Substitutions in an antibody Fv against a bacterial ArsR-type protein

The target is a bacterial HTH arsR-type domain-containing protein.

Target sequence: MGNVCQVAIVHKEKVASVKNNLKDKDLSTLLILGKCFSDSSRIKIFYTLETYKEMCVCDLAAILNASIATTSHHLRFLKKNEIAKSRQDGKVVYYSLANEEILSAVQDFLKLSENISMKI

Starting Fv, with heavy (HC) and light (LC) chains each numbered sequentially: VH: QVQLVQSGAEVKKPGSSVKVSCKASGYTFINYHIHWVRQAPGQGLEWMGQINPRRGVADYNQRFKGRVTITADESTSTAYMELSSLRSEDTAVYYCARELKRLNSGLAIWGQGTLVTVSS VL: DIVMTQTPLSLSVTPGQPASISCRSSQSLLDSDGKNYLHWYLQKPGQSPQLLIYEASNRASGVPDRFSGSGSGTDFTLKISRVEAEDVGVYYCMQSSHSSATFGQGTKLEIK

The predicted pose of the binder on its target:
């Protein structure tokens, strides 16, 4: 006496189509974007940079209640992955969102969290 | 068609204030920053500030901080610039302008300008 | 504040001849994305400014290809390969590398 697994219904044409389309997709970029958004410090950075055009590392560290070193680590991670960009102004480094596509993603992400909270 | 239409010319006395409106049409108002630029007679262009209309947060040229207030009303797609404690040197044409891109770009769309004359 | 310095402040050009306007910033305008946040405008007599060149070298929509921008860091140039009568006006450079913006003093172009 035991549980019998039901025979799965596989729609071969749909499955093949999706597998074929996925074969050419670069999922590594999507995974990196997910990682960028999955950290409380980086979310605060995103909010700040969406609100203001740019922010210096010292002010971001103050906003995060974190060390310069920790804050710089987050910013370099975002810059390495082309989510953020920087400029030098003397000894001060300013960060901003890299492009319009990233700005749109940040705005949509922040908006989505508001909509979910309202339902809860 | 993307347009910025400003309020009409004003004549003001020293010590008063002026509020210039800038009605946007043809695009999603909260997606683009609005800038304010003035030009005294026979003079060059002077940047006064900008607003993020999504957040209602403005950045100001420090030369005007304390006298300039920039606001936006999403429901009417209108940005405003108010200059207080007017002086004769505030006589100028005041322009609103929208960025080409949603982030840090040139000012592609300009209003027609509003002449503000400050005289006793 | 970033200071933007234009030279010359005034320029008289025979129609069909080239013109060149220089813009220097007190600080580098180059971001880590490799772009220079320096823009050029033309203000024709009696009109609002119009964007000619954005991000140092990109022509705005509808701008003739006789206009070109170049430069990086602190030194930028606007060139007009052959000046036409409609090019009369005041040319401004503008930086937008800060949470502020700064214009140069302007260069008045006249036809002689």
């Amino acid at each position: 006496m035991g549980n019998v697994c039901q025979v799965a219904i596989v729609h071969k044409e749909k499955v093949a189509s999706v597998k074929n389309n996925l074969k050419d997709k670069d999922l590594s970029t999507l995974l990196i974007l997910g990682k960028c958004f999955s950290d409380s410090s980086r979310i605060k950075i995103f909010y700040t940079l969406e609100t203001y055009k740019e922010m210096c590392v010292c002010d971001l560290a103050a906003i995060l209640n974190a060390s310069i070193a920790t804050t710089s680590h987050h910013l370099r991670f975002l810059k390495k992955n082309e989510i953020a960009k920087s400029r030098q102004d003397g000894k001060v480094v300013y960060y901003s969102l890299a492009n319009e596509e990233i700005l749109s993603a940040v705005q949509d992400f922040l908006k989505l969290s508001e909509n979910i909270s309202m339902k809860i | 068609q993307v347009q910025l239409v400003q309020s009409g010319a004003e004549v003001k006395k020293p010590g008063s204030s002026v509020k210039v409106s800038c009605k946007a049409s043809g695009y999603t108002f909260i997606n683009y920053h609005i800038h304010w630029v003035r030009q005294a007679p026979g003079q060059g262009l002077e940047w006064m500030g900008q607003i993020n209309p999504r957040r209602g947060v403005a950045d100001y040229n420090q030369r005007f901080k304390g006298r300039v207030t920039i606001t936006a009303d999403e429901s009417t797609s209108t940005a405003y610039m108010e200059l207080s404690s007017l002086r004769s040197e505030d006589t100028a044409v005041y322009y609103c302008a929208r960025e080409l891109k949603r982030l840090n770009s040139g000012l592609a769309i300009w209003g027609q300008g509003t002449l503000v004359t400050v005289s006793s | 504040d970033i200071v933007m310095t234009q030279t010359p402040l005034s320029l008289s050009v025979t129609p069909g001849q080239p013109a060149s306007i220089s813009c220097r910033s007190s600080q580098s305008l180059l971001d880590s994305d490799g772009k220079n946040y320096l823009h050029w405008y033309l203000q024709k007599p009696g009109q609002s400014p119009q964007l000619l060149i954005y991000e140092a070298s990109n022509r705005a929509s509808g701008v003739p290809d006789r206009f070109s921008g170049s430069g990086s860091g602190t030194d930028f140039t606007l060139k007009i390969s052959r000046v036409e009568a409609e090019d009369v006006g005041v040319y401004y450079c503008m930086q937008s590398s800060h949470s502020s913006a700064t214009f140069g003093q302007g260069t008045k172009l006249e036809i002689k």

Every structure and binding outcome here is a prediction drawn from a modelled interface, not a measurement.

The first mutant, HC H33W, is predicted to bind more strongly than the starting design. In CDR-H1, the histidine only grazes target Lys53, whereas tryptophan lies against both Tyr52 and Lys53. HC Leu103 also gains contact with target Glu100, and LC His98 with target Lys53 and Glu54. The larger ring probably covers surface that histidine cannot reach. This mutant becomes the parent, the design on which further substitutions are made.

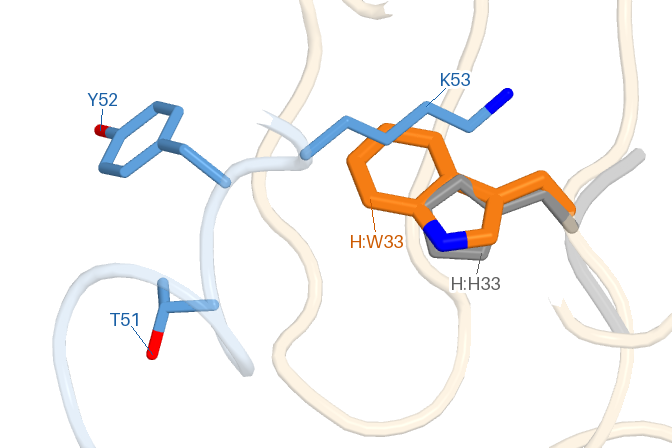
HC H33W, with the old side chain in gray, the new one in orange and target Thr51, Tyr52 and Lys53 in blue. In every panel, a dashed line is a polar contact in that particular model; the text follows the consensus of the predictions, so the two can differ.

After HC Q50E, predicted affinity stands below that of the parent. In CDR-H2, glutamine hydrogen-bonds to target Lys53, and glutamate turns this into a salt bridge. That lysine already pairs with HC Glu99, so a second acid may not repay the cost of shedding its water. The contacts just gained by HC Leu103 and LC His98 also disappear, with the histidine engaging target Arg87 instead. HC Gln50 stays.

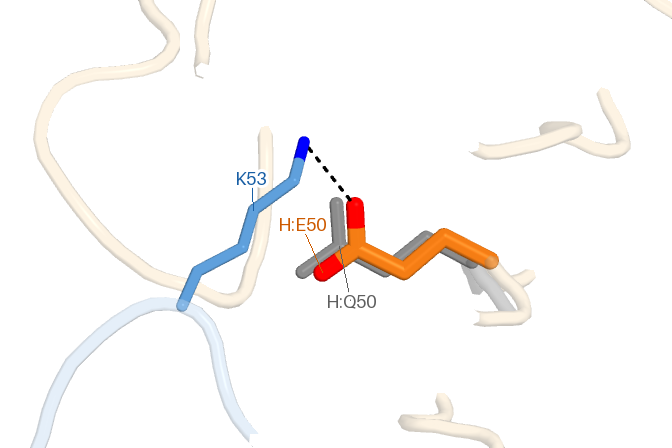
HC Q50E beside target Lys53.

Following HC N52I/LC S97R, the complex shows impaired binding in the model. HC Asn52 in CDR-H2 hydrogen-bonds to the backbone of target Glu50 and Thr51, while isoleucine has no polar group to do so and merely brushes Thr51. In CDR-L3, a backbone hydrogen bond to target Arg87 gives way to a close encounter between two positively charged arginines. Either change could be costly, and neither is kept.

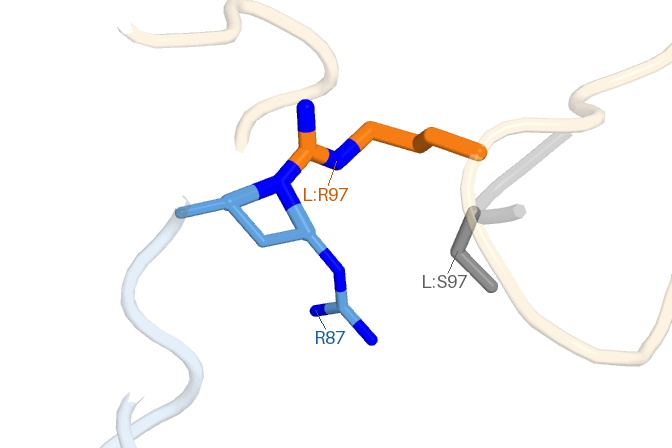
LC S97R beside target Arg87.

With HC H35W, the computed interface is far worse than the parent's. This CDR-H1 histidine makes only glancing contact with target Lys53. The mutant cannot be placed reliably on the target, so there are no new contacts to interpret. Position 35 commonly lies near the junction of the two variable domains, where tryptophan may be too bulky. The parent is unchanged.

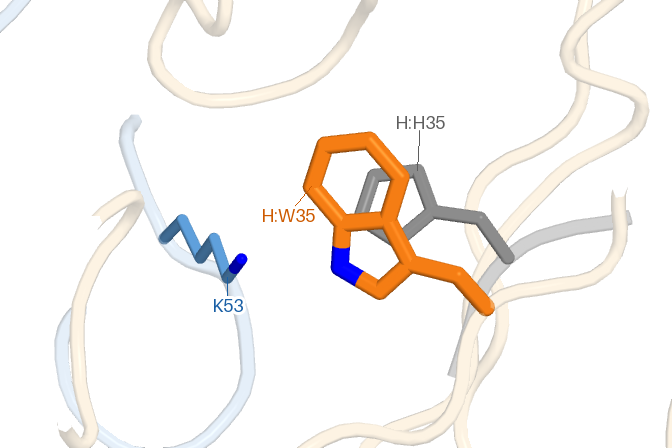
HC H35W beside target Lys53.

Mutant LC Y37R is predicted to roughly preserve affinity. The CDR-L1 tyrosine hydrogen-bonds to target Lys85, whereas arginine rests against the like-charged target Arg87. New salt bridges elsewhere, from LC Asp31 to target Lys85 and from HC Arg55 to target Glu114, may offset that unpromising exchange. The parent keeps its tyrosine.

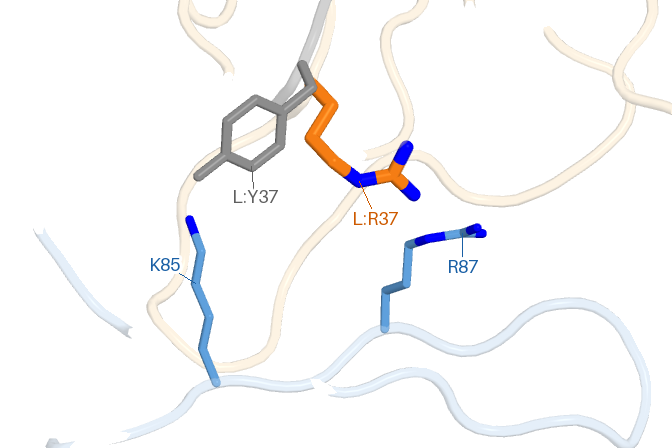
LC Y37R with target Lys85 and Arg87.

The LC H98G mutant is expected to bind more strongly than the parent. In CDR-L3, histidine leans on target Lys53 and Glu54, while glycine makes a backbone hydrogen bond to Glu54. The gain comes even though HC Gln50 loses its packing against target Lys53 and LC Ser97 its backbone bond to target Arg87. Removing the side chain plausibly lets the loop settle more comfortably. This is the new parent, carrying HC H33W/LC H98G.

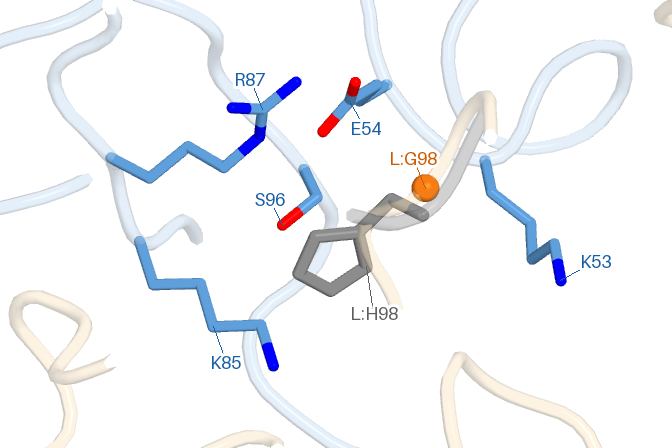
LC H98G with target Lys53, Glu54, Lys85, Arg87 and Ser96.

The binder with HC K101Q/LC S32N is predicted to be far weaker than the parent. In CDR-H3, glutamine still touches target Glu100 but lacks lysine's complementary charge. In CDR-L1, asparagine keeps a hydrogen bond to the backbone of target Ser86 but loses the backbone-to-backbone bond that serine also makes. Other contacts with target Glu54, Arg87 and Glu100 drop away too. Lost charge and disturbed backbone pairing are both possible causes, and the pair is discarded.

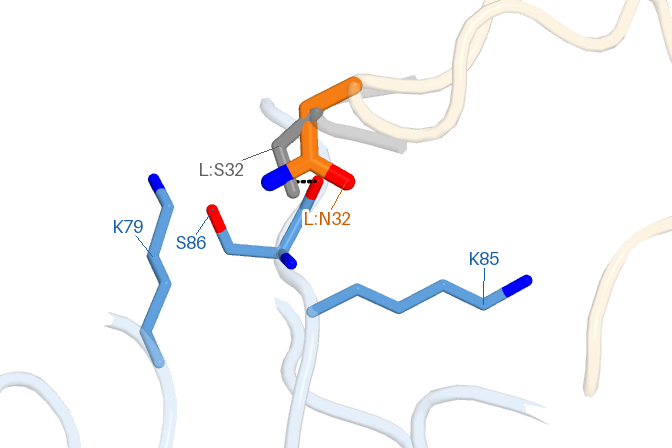
LC S32N with target Lys79, Lys85 and Ser86.

Computed affinity after HC W33Q falls far below the parent's. In the parent, this CDR-H1 tryptophan spans target Thr51, Tyr52 and Lys53; with glutamine, the model finds no dependable binding arrangement. Together with the histidine comparison, this suggests that the patch needs a broad aromatic face, which a flexible polar side chain cannot supply. HC Trp33 stays.

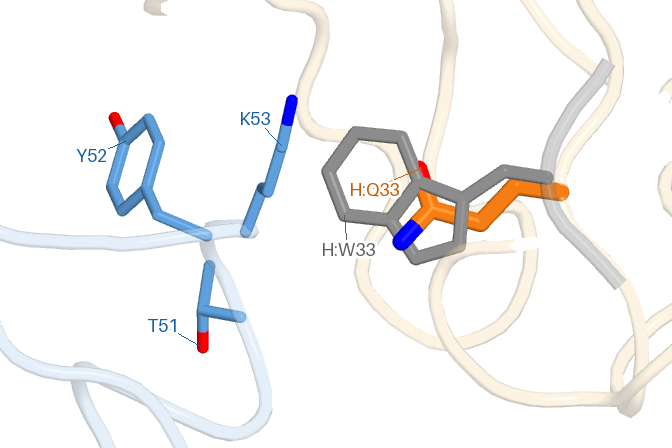
HC W33Q with target Thr51, Tyr52 and Lys53.

Following HC R54T, modelled binding is impaired. The CDR-H2 arginine forms a salt bridge with target Glu50, which the shorter threonine hardly reaches. HC Gln50 also loses its hydrogen bond to target Lys53. Because the effect spreads beyond the substituted residue, the cost may come from the branched threonine unsettling the loop, and cannot simply be assigned to the missing bridge. The substitution is dropped.

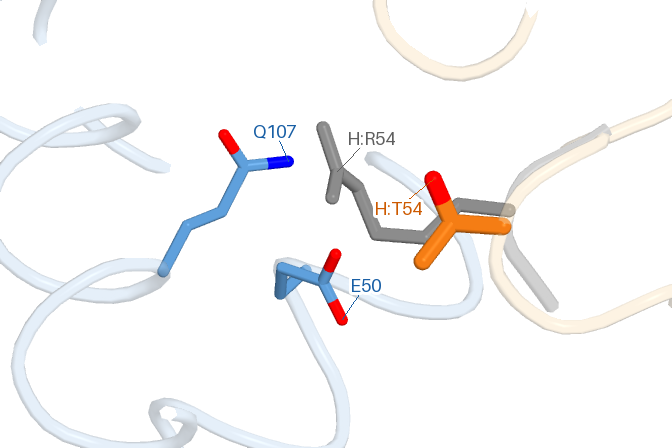
HC R54T with target Glu50 and Gln107.

For HC R54G, the predicted interface is about as good as the parent's. Glycine gives up the same salt bridge to target Glu50 and makes no lasting contact of its own. The bridge therefore looks dispensable, and threonine's penalty more likely reflects its shape or its effect on neighbours. With nothing gained, the parent retains HC Arg54.

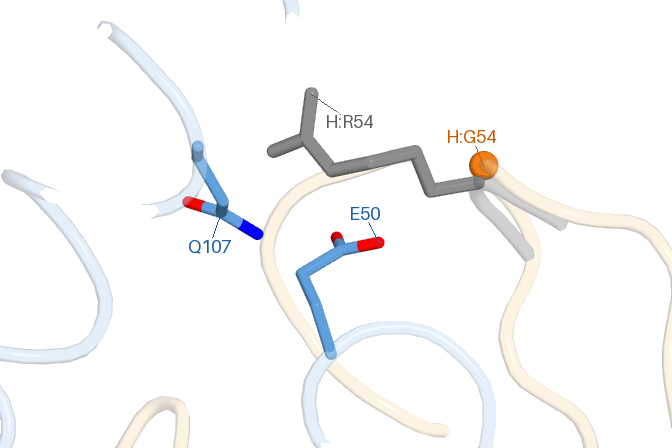
HC R54G with target Glu50 and Gln107.

Mutant HC R55Y/LC S97T is computed to leave affinity about the same. HC Arg55 in CDR-H2 lies against target Tyr47 and Thr51 and forms a salt bridge with Glu50. Tyrosine instead hydrogen-bonds to that glutamate and packs against it and Thr51, which may be a fair exchange. In CDR-L3, threonine touches target Arg87 just as serine does. Neither substitution is carried forward.

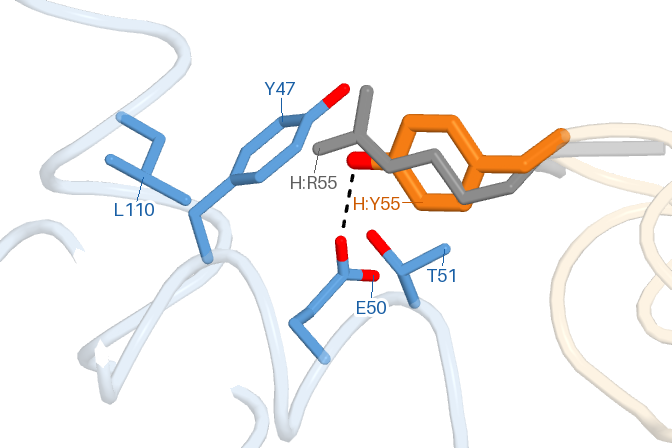
HC R55Y with target Tyr47, Glu50, Thr51 and Leu110.

The LC D33N/S97I mutant is expected to show stronger binding than the parent. In CDR-L1, asparagine stays against target Lys85 without aspartate's salt bridge, and LC Asp31 takes up that pairing. In CDR-L3, isoleucine keeps the contact with target Arg87 and may suit the hydrocarbon stretch of that side chain better than serine. HC Gln50 and HC Asn104 gain packing against target Lys53, although LC Gly98 and LC Ser99 lose their hydrogen bonds to target Glu54. Neither substitution can take the credit alone, and both enter the parent.

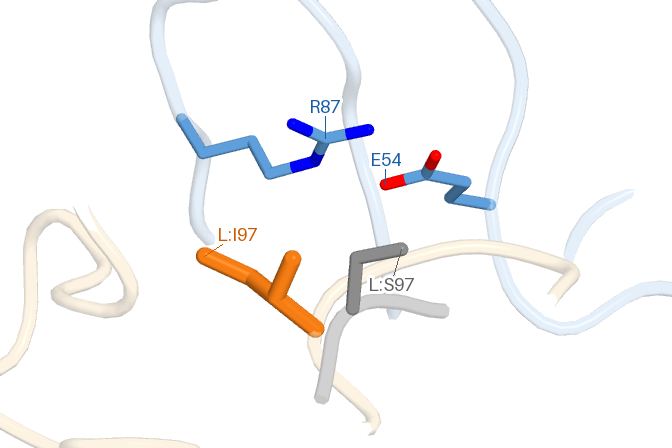
LC S97I with target Glu54 and Arg87.

With HC R55I, the binder is predicted to be weaker than this parent. The CDR-H2 arginine contacts target Tyr47, Glu50 and Thr51, including a salt bridge to Glu50, while isoleucine retains only Thr51. Since tyrosine is tolerated in the earlier double mutant, the position seems to need reach and a polar group for the glutamate more than a charge as such. HC Arg55 stays.

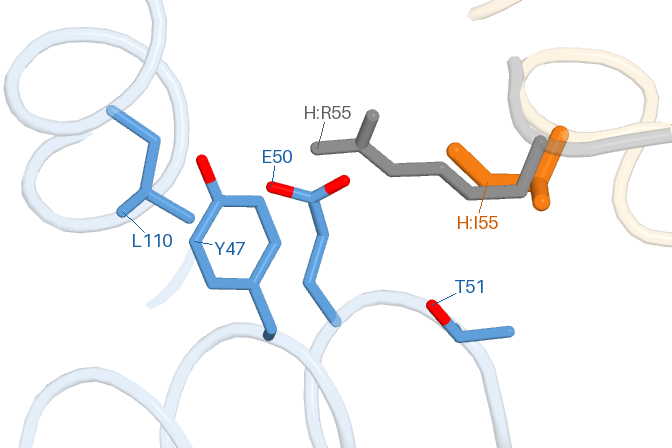
HC R55I with target Tyr47, Glu50, Thr51 and Leu110.

After LC D31E/I97E, modelled affinity stands below the parent's. The CDR-L1 glutamate preserves aspartate's salt bridge to target Lys85 and also reaches Arg87, while the CDR-L3 glutamate adds a salt bridge to that arginine where isoleucine only packs. LC Asn33 gains a hydrogen bond to the backbone of target Ala98, but LC Tyr37 loses its bond to target Lys85. These contacts do not readily explain the decline, though burying an extra charge may contribute. Neither substitution is kept.

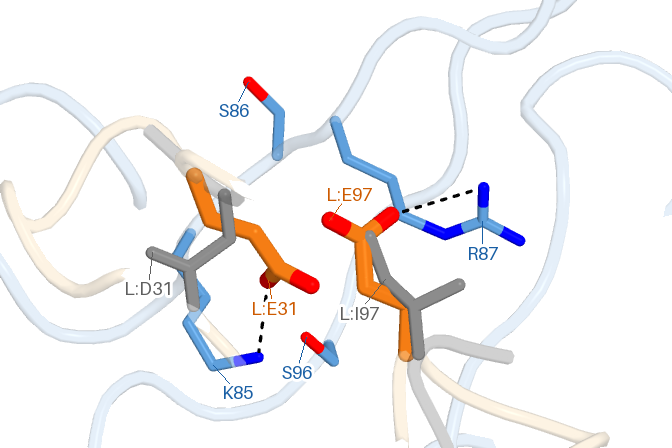
LC D31E/I97E with target Lys85, Ser86, Arg87 and Ser96.

Following LC N33Q, predicted binding is essentially unchanged. The longer CDR-L1 amide keeps asparagine's contact with target Lys85 and extends to Ala98, while HC Lys101 loses contact with target Glu100. The position appears to accept either amide, and the parent keeps asparagine.

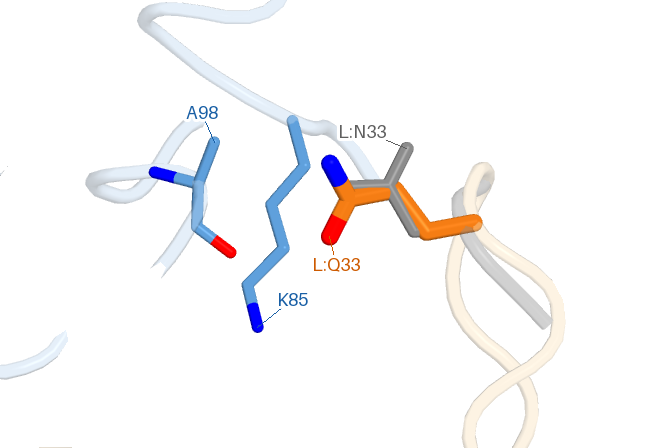
LC N33Q with target Lys85 and Ala98.

The best design overall carries HC H33W and LC D33N/S97I/H98G. It is predicted to bind far better than the starting Fv, and its interface is modelled with confidence.

Final sequence: VH: QVQLVQSGAEVKKPGSSVKVSCKASGYTFINYWIHWVRQAPGQGLEWMGQINPRRGVADYNQRFKGRVTITADESTSTAYMELSSLRSEDTAVYYCARELKRLNSGLAIWGQGTLVTVSS VL: DIVMTQTPLSLSVTPGQPASISCRSSQSLLDSNGKNYLHWYLQKPGQSPQLLIYEASNRASGVPDRFSGSGSGTDFTLKISRVEAEDVGVYYCMQSIGSSATFGQGTKLEIK

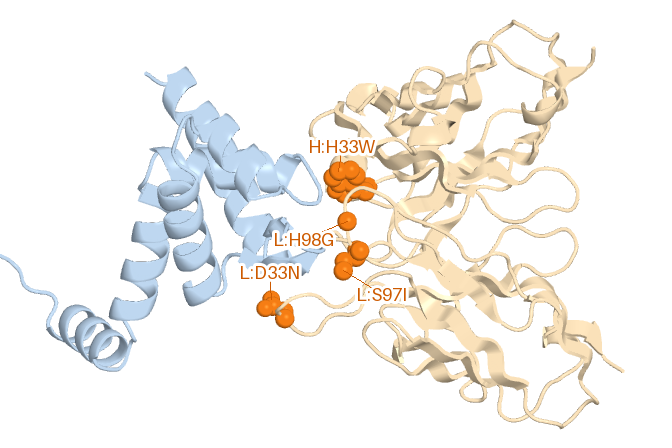
The whole final complex, with the target in pale blue, the binder in pale orange and the side chains that differ from the start as orange spheres.

On the heavy chain, the predictions favor a large aromatic residue at HC 33, against target Tyr52 and Lys53. That lysine is best served by neutral HC Gln50 alongside acidic HC Glu99. Around target Glu50 and Thr51, the best design uses HC Asn52 to hydrogen-bond to the backbone and a long side chain with a polar tip at HC 55, while HC 54 accepts arginine or glycine. HC Lys101, Arg102 and Leu103 together cover the target patch around Glu100 and Gln107.

On the light chain, the predictions favor glycine at LC 98 and, as a pair, a neutral amide at LC 33 with hydrophobic isoleucine at LC 97, facing target Lys85 and Arg87 respectively. LC Asp31 and LC Tyr37 hold that lysine, and LC Ser32 pairs with the backbone of target Ser86.

The predictions argue against glutamine at HC 33, tryptophan at HC 35, glutamate at HC 50, threonine at HC 54 and isoleucine at HC 55. They also disfavor the combinations HC N52I/LC S97R, HC K101Q/LC S32N and LC D31E/I97E. Across this surface, they appear to reward a well-fitting side chain more reliably than an added salt bridge.